# Nanobody variants against peptidylprolyl isomerase

Target, peptidylprolyl isomerase: MGVEVETISPGDGRTFPKKGQTCVVHYTGMLQNGKKFDSSRDRNKPFRFKTGRQEVIKGFEEGTAQMSLGQRAKLTCTPDVAYGATGHPGVIPPNATLIFDVELLRLE

Starting nanobody, numbered sequentially: QLQLVESGGGLVQAGGSMRLSCAASGSIIGYVMGWHRQAPGKQRELVAAIYYGAIYYDDSVKGRFTISRDNTKNTVYLQMNSLKVEDTAVYYCARKSALRLKERYWGQGTQVTVSS

Folding the sequences together gives this model.
């Protein structure tokens, strides 16, 4: 199973990320038990990544690619599109499903 | 661009101690900060990482190395005790968001040489 996208607030419904664009987002990442492991909101700085460059876990990239400008969504990423069996030592346990609250702020 | 500058390396006898510092030109709060090392002919390996209150050590250094940070100085430290010849390597400081797959920012490294 891969990434599931559930809308929290709709976007414009027509402007979607294209390969090579920079997505500017706010996100909060949580384990299934609700424990936050990362948040751009806590840093007071939007997170930027370029699509198609494998800069972030696969589920996050694939999930944001399904979002339109201005949308806020819940992404559920199974381990195969996240950190897999290895996890991220000290941050993400092995075989973890991750939940992201993502808001697509800008495309550049 | 964020810059990371390591310092504190040098020559030390086995059993000795050394403290490495990594000064960042920007905030380290909310990022995974890590020390990596690369011995001659080997691939770079993660030695220790710190992320908020969570700390990771490679098994080869547990009990001997301590990672810490000072958020007000944007500085990360690696206290290395009971040094062994096999700890000889270039030590690199790195920063990444937890979400990123690869470290985005690396220092230029500081050489640690442990002589018998």
């Amino acid at each position: 199973m891969g990434v599931e996208v559930e809308t929290i607030s709709p976007g414009d419904g027509r402007t979607f990320p294209k390969k090579g664009q920079t997505c500017v987002v706010h996100y909060t990442g949580m384990l299934q038990n609700g424990k936050k492991f990362d948040s751009s909101r806590d840093r007071n700085k939007p997170f930027r990544f370029k699509t198609g460059r494998q800069e972030v876990i696969k589920g996050f990239e694939e999930g944001t690619a399904q979002m339109s400008l201005g949308q806020r969504a819940k992404l559920t990423c199974t381990p195969d599109v996240a950190y897999g069996a290895t996890g991220h030592p000290g941050v993400i346990p092995p075989n973890a499903t991750l939940i992201f609250d993502v808001e697509l702020l800008r495309l550049e | 661009q964020l810059q990371l500058v390591e310092s504190g390396g040098g020559l030390v006898q086995a059993g000795g101690s050394m403290r490495l510092s990594c000064a960042a030109s920007g905030s380290i709060i909310g990022y995974v900060m890590g020390w990596h090392r690369q011995a001659p002919g080997k691939q770079r390996e993660l030695v220790a990482a710190i992320y908020y209150g969570a700390i990771y050590y490679d098994d080869s250094v547990k009990g001997r190395f301590t990672i810490s940070r000072d958020n007000t100085k944007n500085t990360v430290y690696l206290q290395m005790n009971s040094l062994k010849v096999e700890d000889t390597a270039v030590y690199y400081c790195a920063r990444k968001s937890a979400l990123r797959l690869k470290e985005r920012y690396w220092g230029q490294g500081t050489q640690v040489t442990v002589s018998s």

All structures and binding outcomes here are computer predictions, not measurements.

## The CDR2 contact patch

Q: What does mutating binder tyrosine 51 to histidine do?

A: Computed binding goes up, making this variant the incumbent, the design that subsequent mutations build on. His51 retains contact with target Val91 and a hydrogen bond to the Phe37 backbone, but loses Phe37 packing and the Asp38 bond. Binder Tyr52 now packs against target Phe37 and hydrogen-bonds to Asp42 and the Ser39 backbone, so the smaller ring may let its neighbour settle.

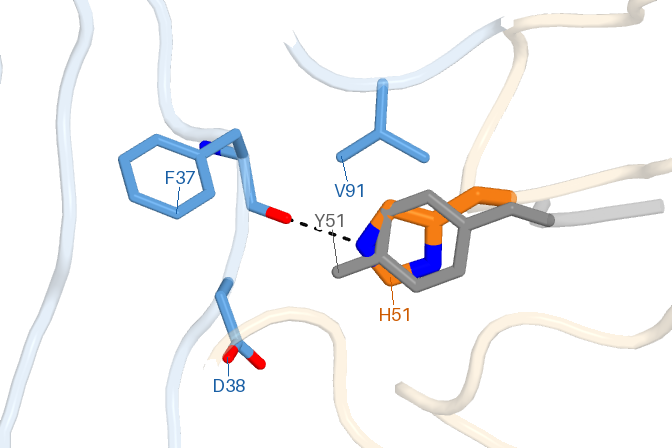
Tyrosine 51 (gray) to histidine (orange), with target Phe37, Asp38 and Val91 in blue. The close-ups each come from a single predicted structure, whose polar contacts are dashed; the text goes by what most predictions agree on, which may be fewer bonds.

## CDR3 and its neighbouring loops

Q: How does CDR3 respond to alanine 98 to valine plus lysine 102 to arginine?

A: The pair is expected to hurt. Val98 trades target Asp38 for hydrophobic contacts including Phe37, Val91 and Ile92, while Arg102 reaches the target backbone at Arg53 and Gln54. Binder Gly30 loses its bond to target Arg43. This variant cannot separate the mutations' effects.

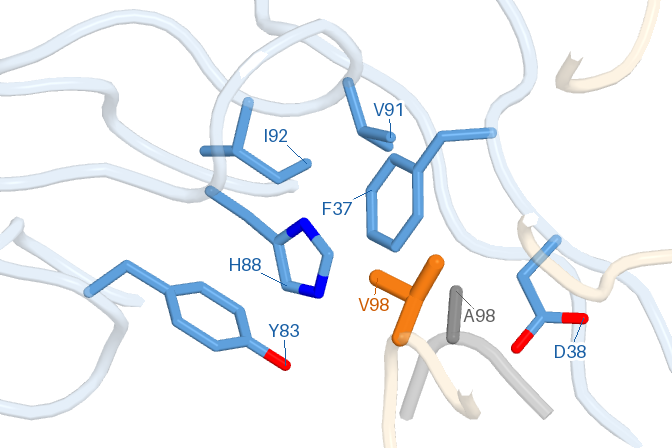
Alanine 98 to valine, with target Phe37, Asp38, Val91 and Ile92.

Q: What about alanine 98 to leucine with arginine 100 to methionine?

A: Computed binding goes down. Leu98 exchanges target Asp38 for Phe37, His88 and Ile92. Met100 stays against target Phe47 but cannot form the Glu55 salt bridge, which binder Arg104 takes over. Binder Tyr52 also loses its hydrogen bonds, possibly adding to the cost.

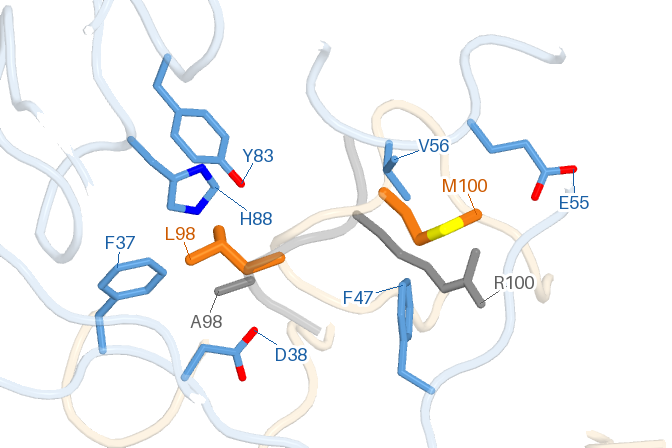
Alanine 98 to leucine and arginine 100 to methionine, with target Phe37, Phe47 and Glu55.

Q: How does tyrosine 52 to tryptophan fare alongside arginine 100 to tyrosine?

A: It is predicted to be strongly deleterious. Trp52 keeps only its packing against target Asp42, and Tyr100 forfeits the salt bridge to target Glu55. Binder Leu99 also loses its backbone bonds to target Asp38 and Tyr83. Either new ring could be responsible.

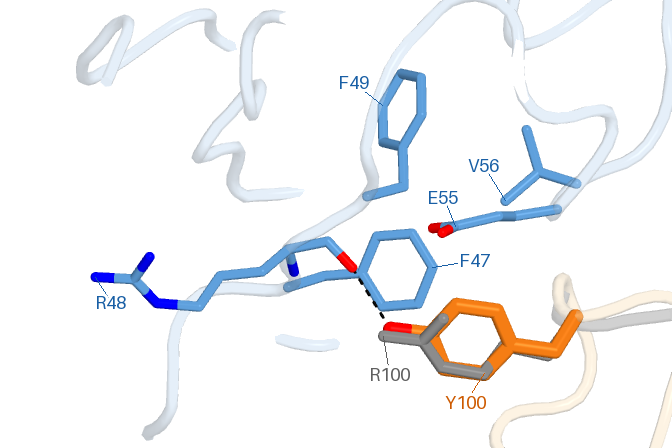
Arginine 100 to tyrosine, with target Phe47, Arg48 and Glu55.

Q: In CDR1, what follows from tyrosine 31 to proline?

A: Computed binding falls sharply. Tyr31 lies against target Arg43, whereas the variant cannot be placed reliably. Proline removes the aromatic surface and restricts the backbone, and either might matter.

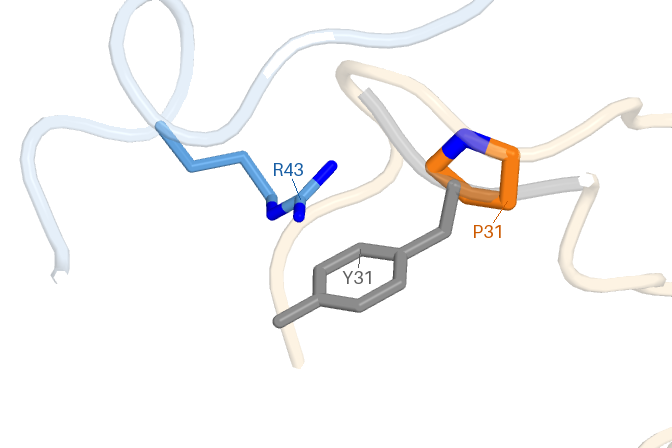
Tyrosine 31 to proline, with target Arg43.

Q: What happens with glycine 53 to aspartate, in CDR2, plus alanine 98 to valine?

A: The combination is predicted to be neutral, so the incumbent stays. Position 53 makes no lasting target contact either way. Val98 adds target Phe37, His88 and Val91 while preserving its backbone bonds to Asp38 and Tyr83.

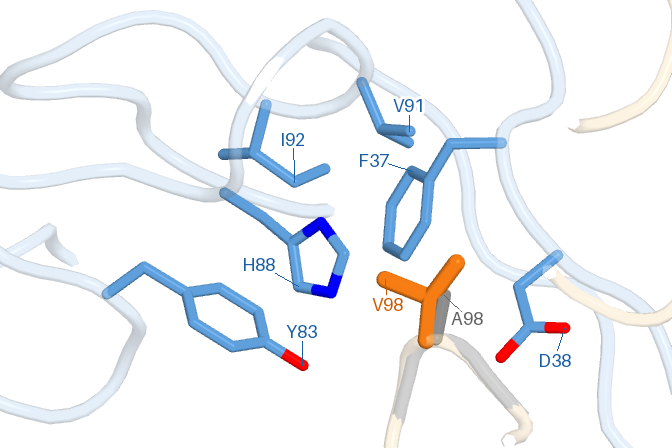
Alanine 98 to valine, with target Phe37, Asp38, Tyr83 and His88.

Q: And alanine 98 to valine alone?

A: It is expected to hurt. Val98 gains hydrophobic contacts but drops its backbone bond to target Asp38. That bond is absent in both unfavorable valine variants and present in the neutral one, suggesting that the branched side chain can disturb the local backbone fit.

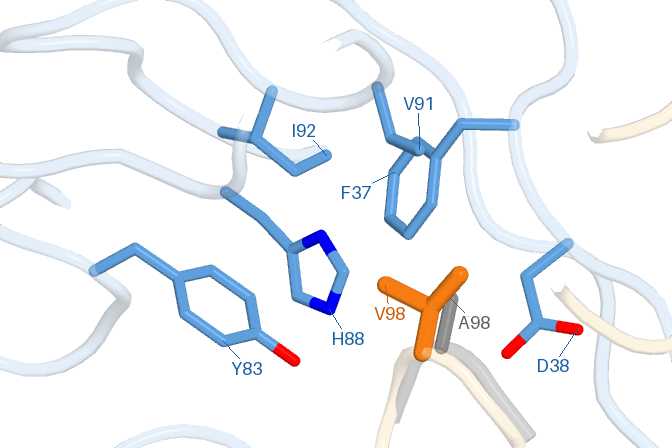
Alanine 98 to valine, with target Asp38, Tyr83, Val91 and Ile92.

Q: What does lysine 102 to arginine do by itself?

A: Computed binding holds level, and the mutation is not kept. Neither positive side chain engages the target steadily here.

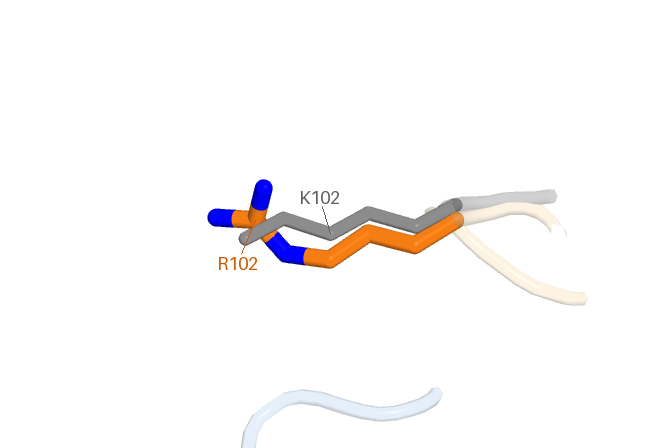
Lysine 102 to arginine, with no target residue near enough to draw.

Q: How does isoleucine 29 to threonine, in CDR1, combine with arginine 100 to methionine?

A: The predicted effect is neutral, leaving the incumbent in place. Position 29 only grazes the target before and after. Met100 preserves packing against target Phe47, and binder Arg104 again pairs with target Glu55, perhaps compensating for the lost salt bridge.

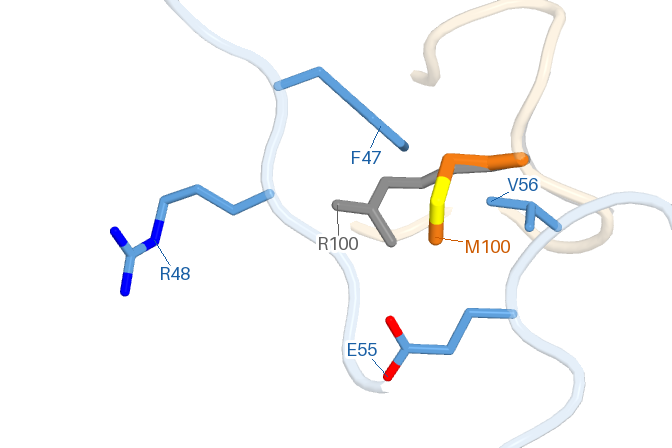
Arginine 100 to methionine, with target Phe47, Arg48 and Glu55.

Q: What is the effect of leucine 101 to glutamate in CDR3?

A: It is expected to hurt badly. Leu101 covers target Val56 and Ile57 and bonds backbone to backbone with Glu55. The variant has no dependable modelled arrangement, but a negative charge probably suits neither those hydrophobic residues nor the acidic neighbour.

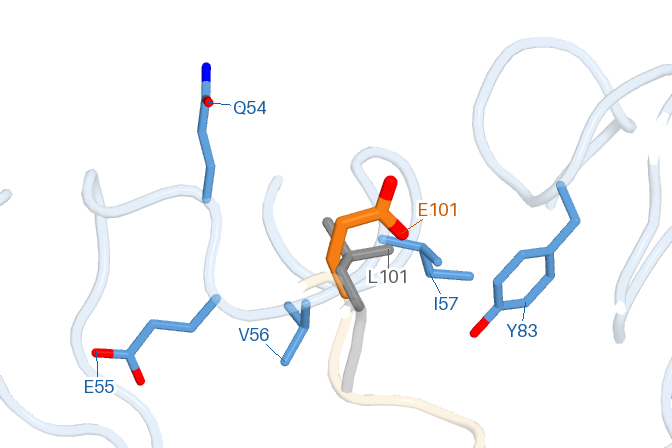
Leucine 101 to glutamate, with target Glu55, Val56 and Ile57.

Q: What comes of serine 97 to isoleucine together with lysine 102 to arginine?

A: The pair is predicted to be beneficial, and both mutations join His51 in the new incumbent. Ser97 merely brushes the target, whereas Ile97 rests against its Arg43 and Phe47. Arg102 just skims target Gln54, and binder Ala98 loses its bond to target Asp38. Since Arg102 alone is neutral, isoleucine's added nonpolar surface is the likelier cause.

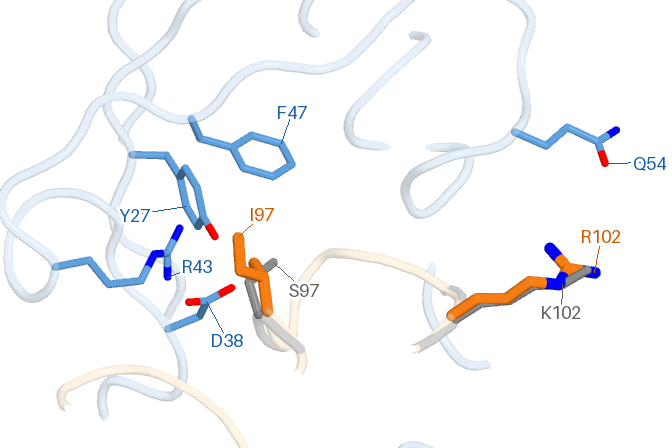
Serine 97 to isoleucine and lysine 102 to arginine, with target Arg43, Phe47 and Gln54.

## The hydrophobic pocket and its rim

Q: How does arginine 100 to lysine compare with the incumbent?

A: Computed binding is essentially unchanged, and arginine stays. Lysine maintains the packing with target Phe47 and the Glu55 salt bridge. The lost bond to the target's Arg48 backbone therefore seems dispensable.

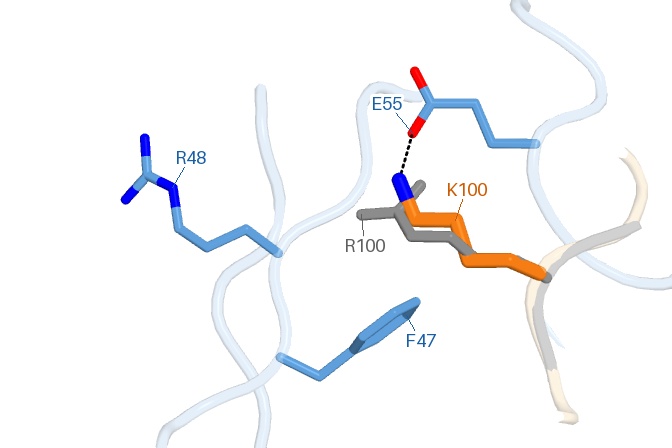
Arginine 100 to lysine, with target Phe47, Arg48 and Glu55.

Q: What does tyrosine 52 to histidine do?

A: This mutation is predicted to be deleterious. Tyr52 spans target Lys36, Phe37, Asp38 and Asp42, with hydrogen bonds to Ser39 and Asp42. His52 hardly reaches even Asp42, suggesting that the site needs tyrosine's length and hydroxyl.

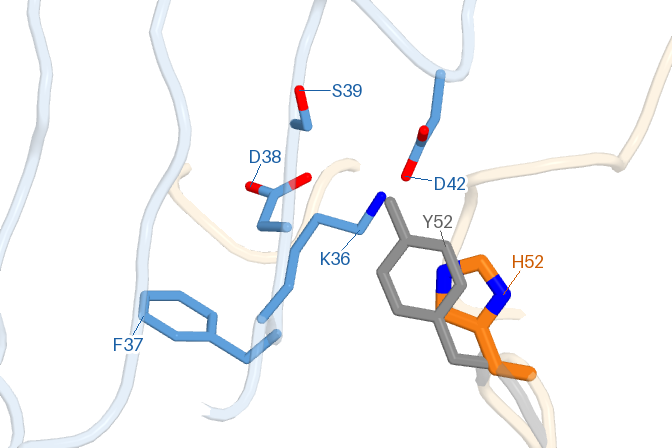
Tyrosine 52 to histidine, with target Phe37, Ser39 and Asp42.

Q: What about tyrosine 31 to aspartate plus leucine 99 to asparagine?

A: Computed binding drops steeply, and no trustworthy placement emerges. In the incumbent, Leu99 fills a pocket formed by target Tyr27, Phe47, Val56, Ile57, Phe60 and Phe100. A polar amide probably fits poorly there, although removing Tyr31's ring from target Arg43 could also contribute.

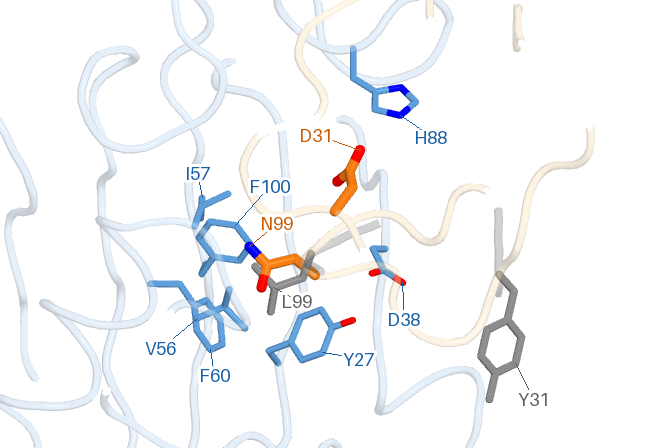
Leucine 99 to asparagine and tyrosine 31 to aspartate, with target Tyr27, Ile57 and Phe60.

Q: How does glycine 30 to threonine fare in CDR1?

A: It is expected to hurt. Packing against target Asp42 and Arg43 replaces glycine's backbone bond to Arg43. Binder Tyr52 loses its bond to target Ser39 and its packing with Asp38 and Asp42, so the added side chain may crowd this patch.

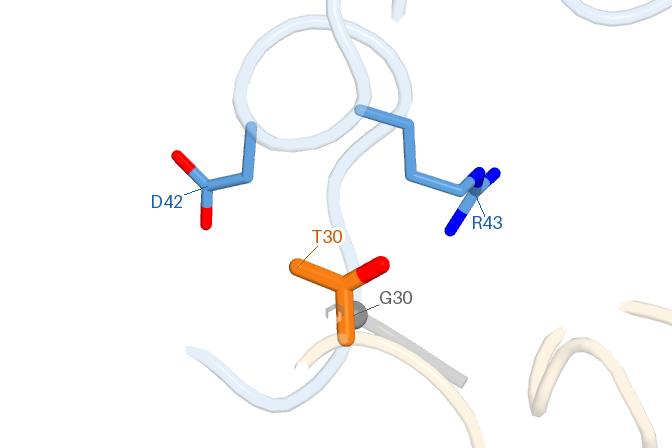
Glycine 30 to threonine, with target Asp42 and Arg43.

Q: What does alanine 98 to leucine do alone?

A: The variant is predicted to be neutral and is set aside. Leu98 adds contacts with target Phe37, His88 and Ile92, while binder Lys96 loses its bond to His88. The extra packing brings no net computed gain.

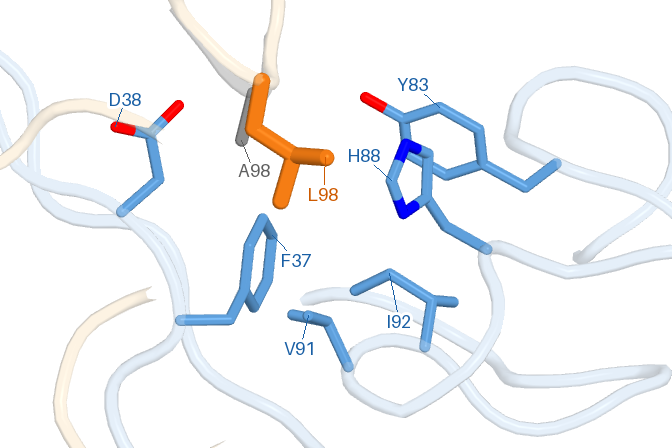
Alanine 98 to leucine, with target Phe37, His88 and Ile92.

Q: What follows from leucine 99 to arginine?

A: Computed binding goes far down, with no reliable structure for the complex. The hydrophobic pocket that encloses leucine presumably cannot accommodate a longer, charged side chain.

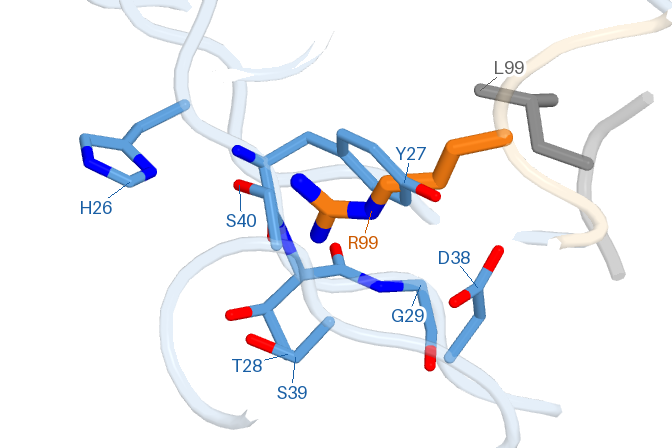
Leucine 99 to arginine, overlaid on the incumbent's pose, with target Tyr27, Asp38 and Ser39.

Q: What is the effect of lysine 96 to serine in CDR3?

A: Little change in binding is expected, so lysine remains. Serine gives up the hydrogen bond and packing with target His88, which apparently contribute little.

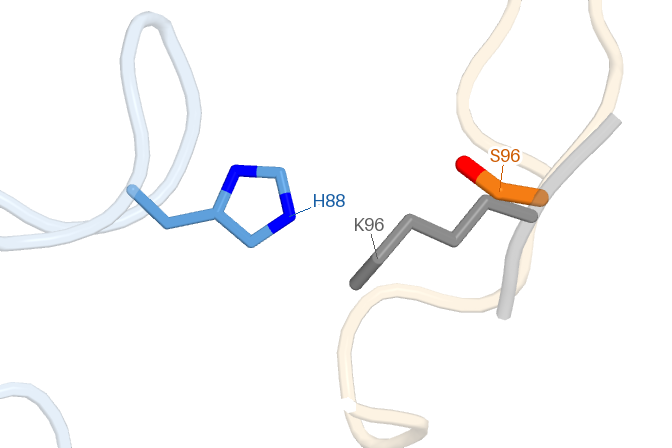
Lysine 96 to serine, with target His88.

## The whole interface

The best design carries tyrosine 51 to histidine, serine 97 to isoleucine and lysine 102 to arginine. Its interface is confidently modelled, and its predicted binding is far better than the start's.

Final sequence: QLQLVESGGGLVQAGGSMRLSCAASGSIIGYVMGWHRQAPGKQRELVAAIHYGAIYYDDSVKGRFTISRDNTKNTVYLQMNSLKVEDTAVYYCARKIALRLRERYWGQGTQVTVSS

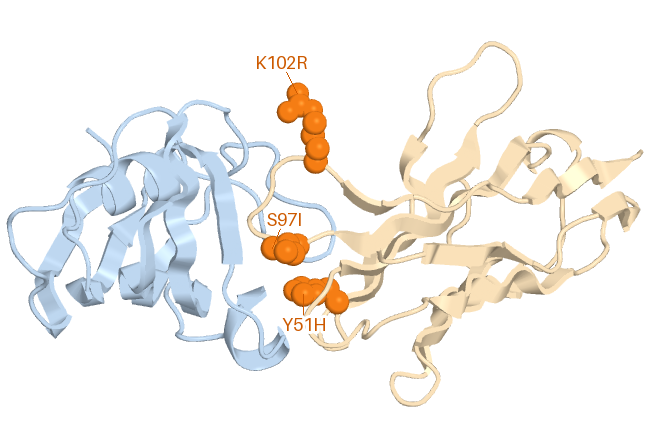
The final complex, with the target pale blue, the binder pale orange and the changed side chains as orange spheres.

The predictions favor a hydrophobic CDR3 core: Leu99 in the pocket, Leu101 over target Val56 and Ile57, and Ile97 against target Arg43 and Phe47. Around it, they prefer a binder with histidine at 51, tyrosines at 52 and 31, and glycine at 30. Binder position 100 accepts arginine or lysine opposite target Glu55, while 96 and 102 tolerate the substitutions tried. Added bulk at 98 offers no predicted benefit and sometimes hurts. The changes most clearly disfavored are charge at 99 or 101 and proline at 31.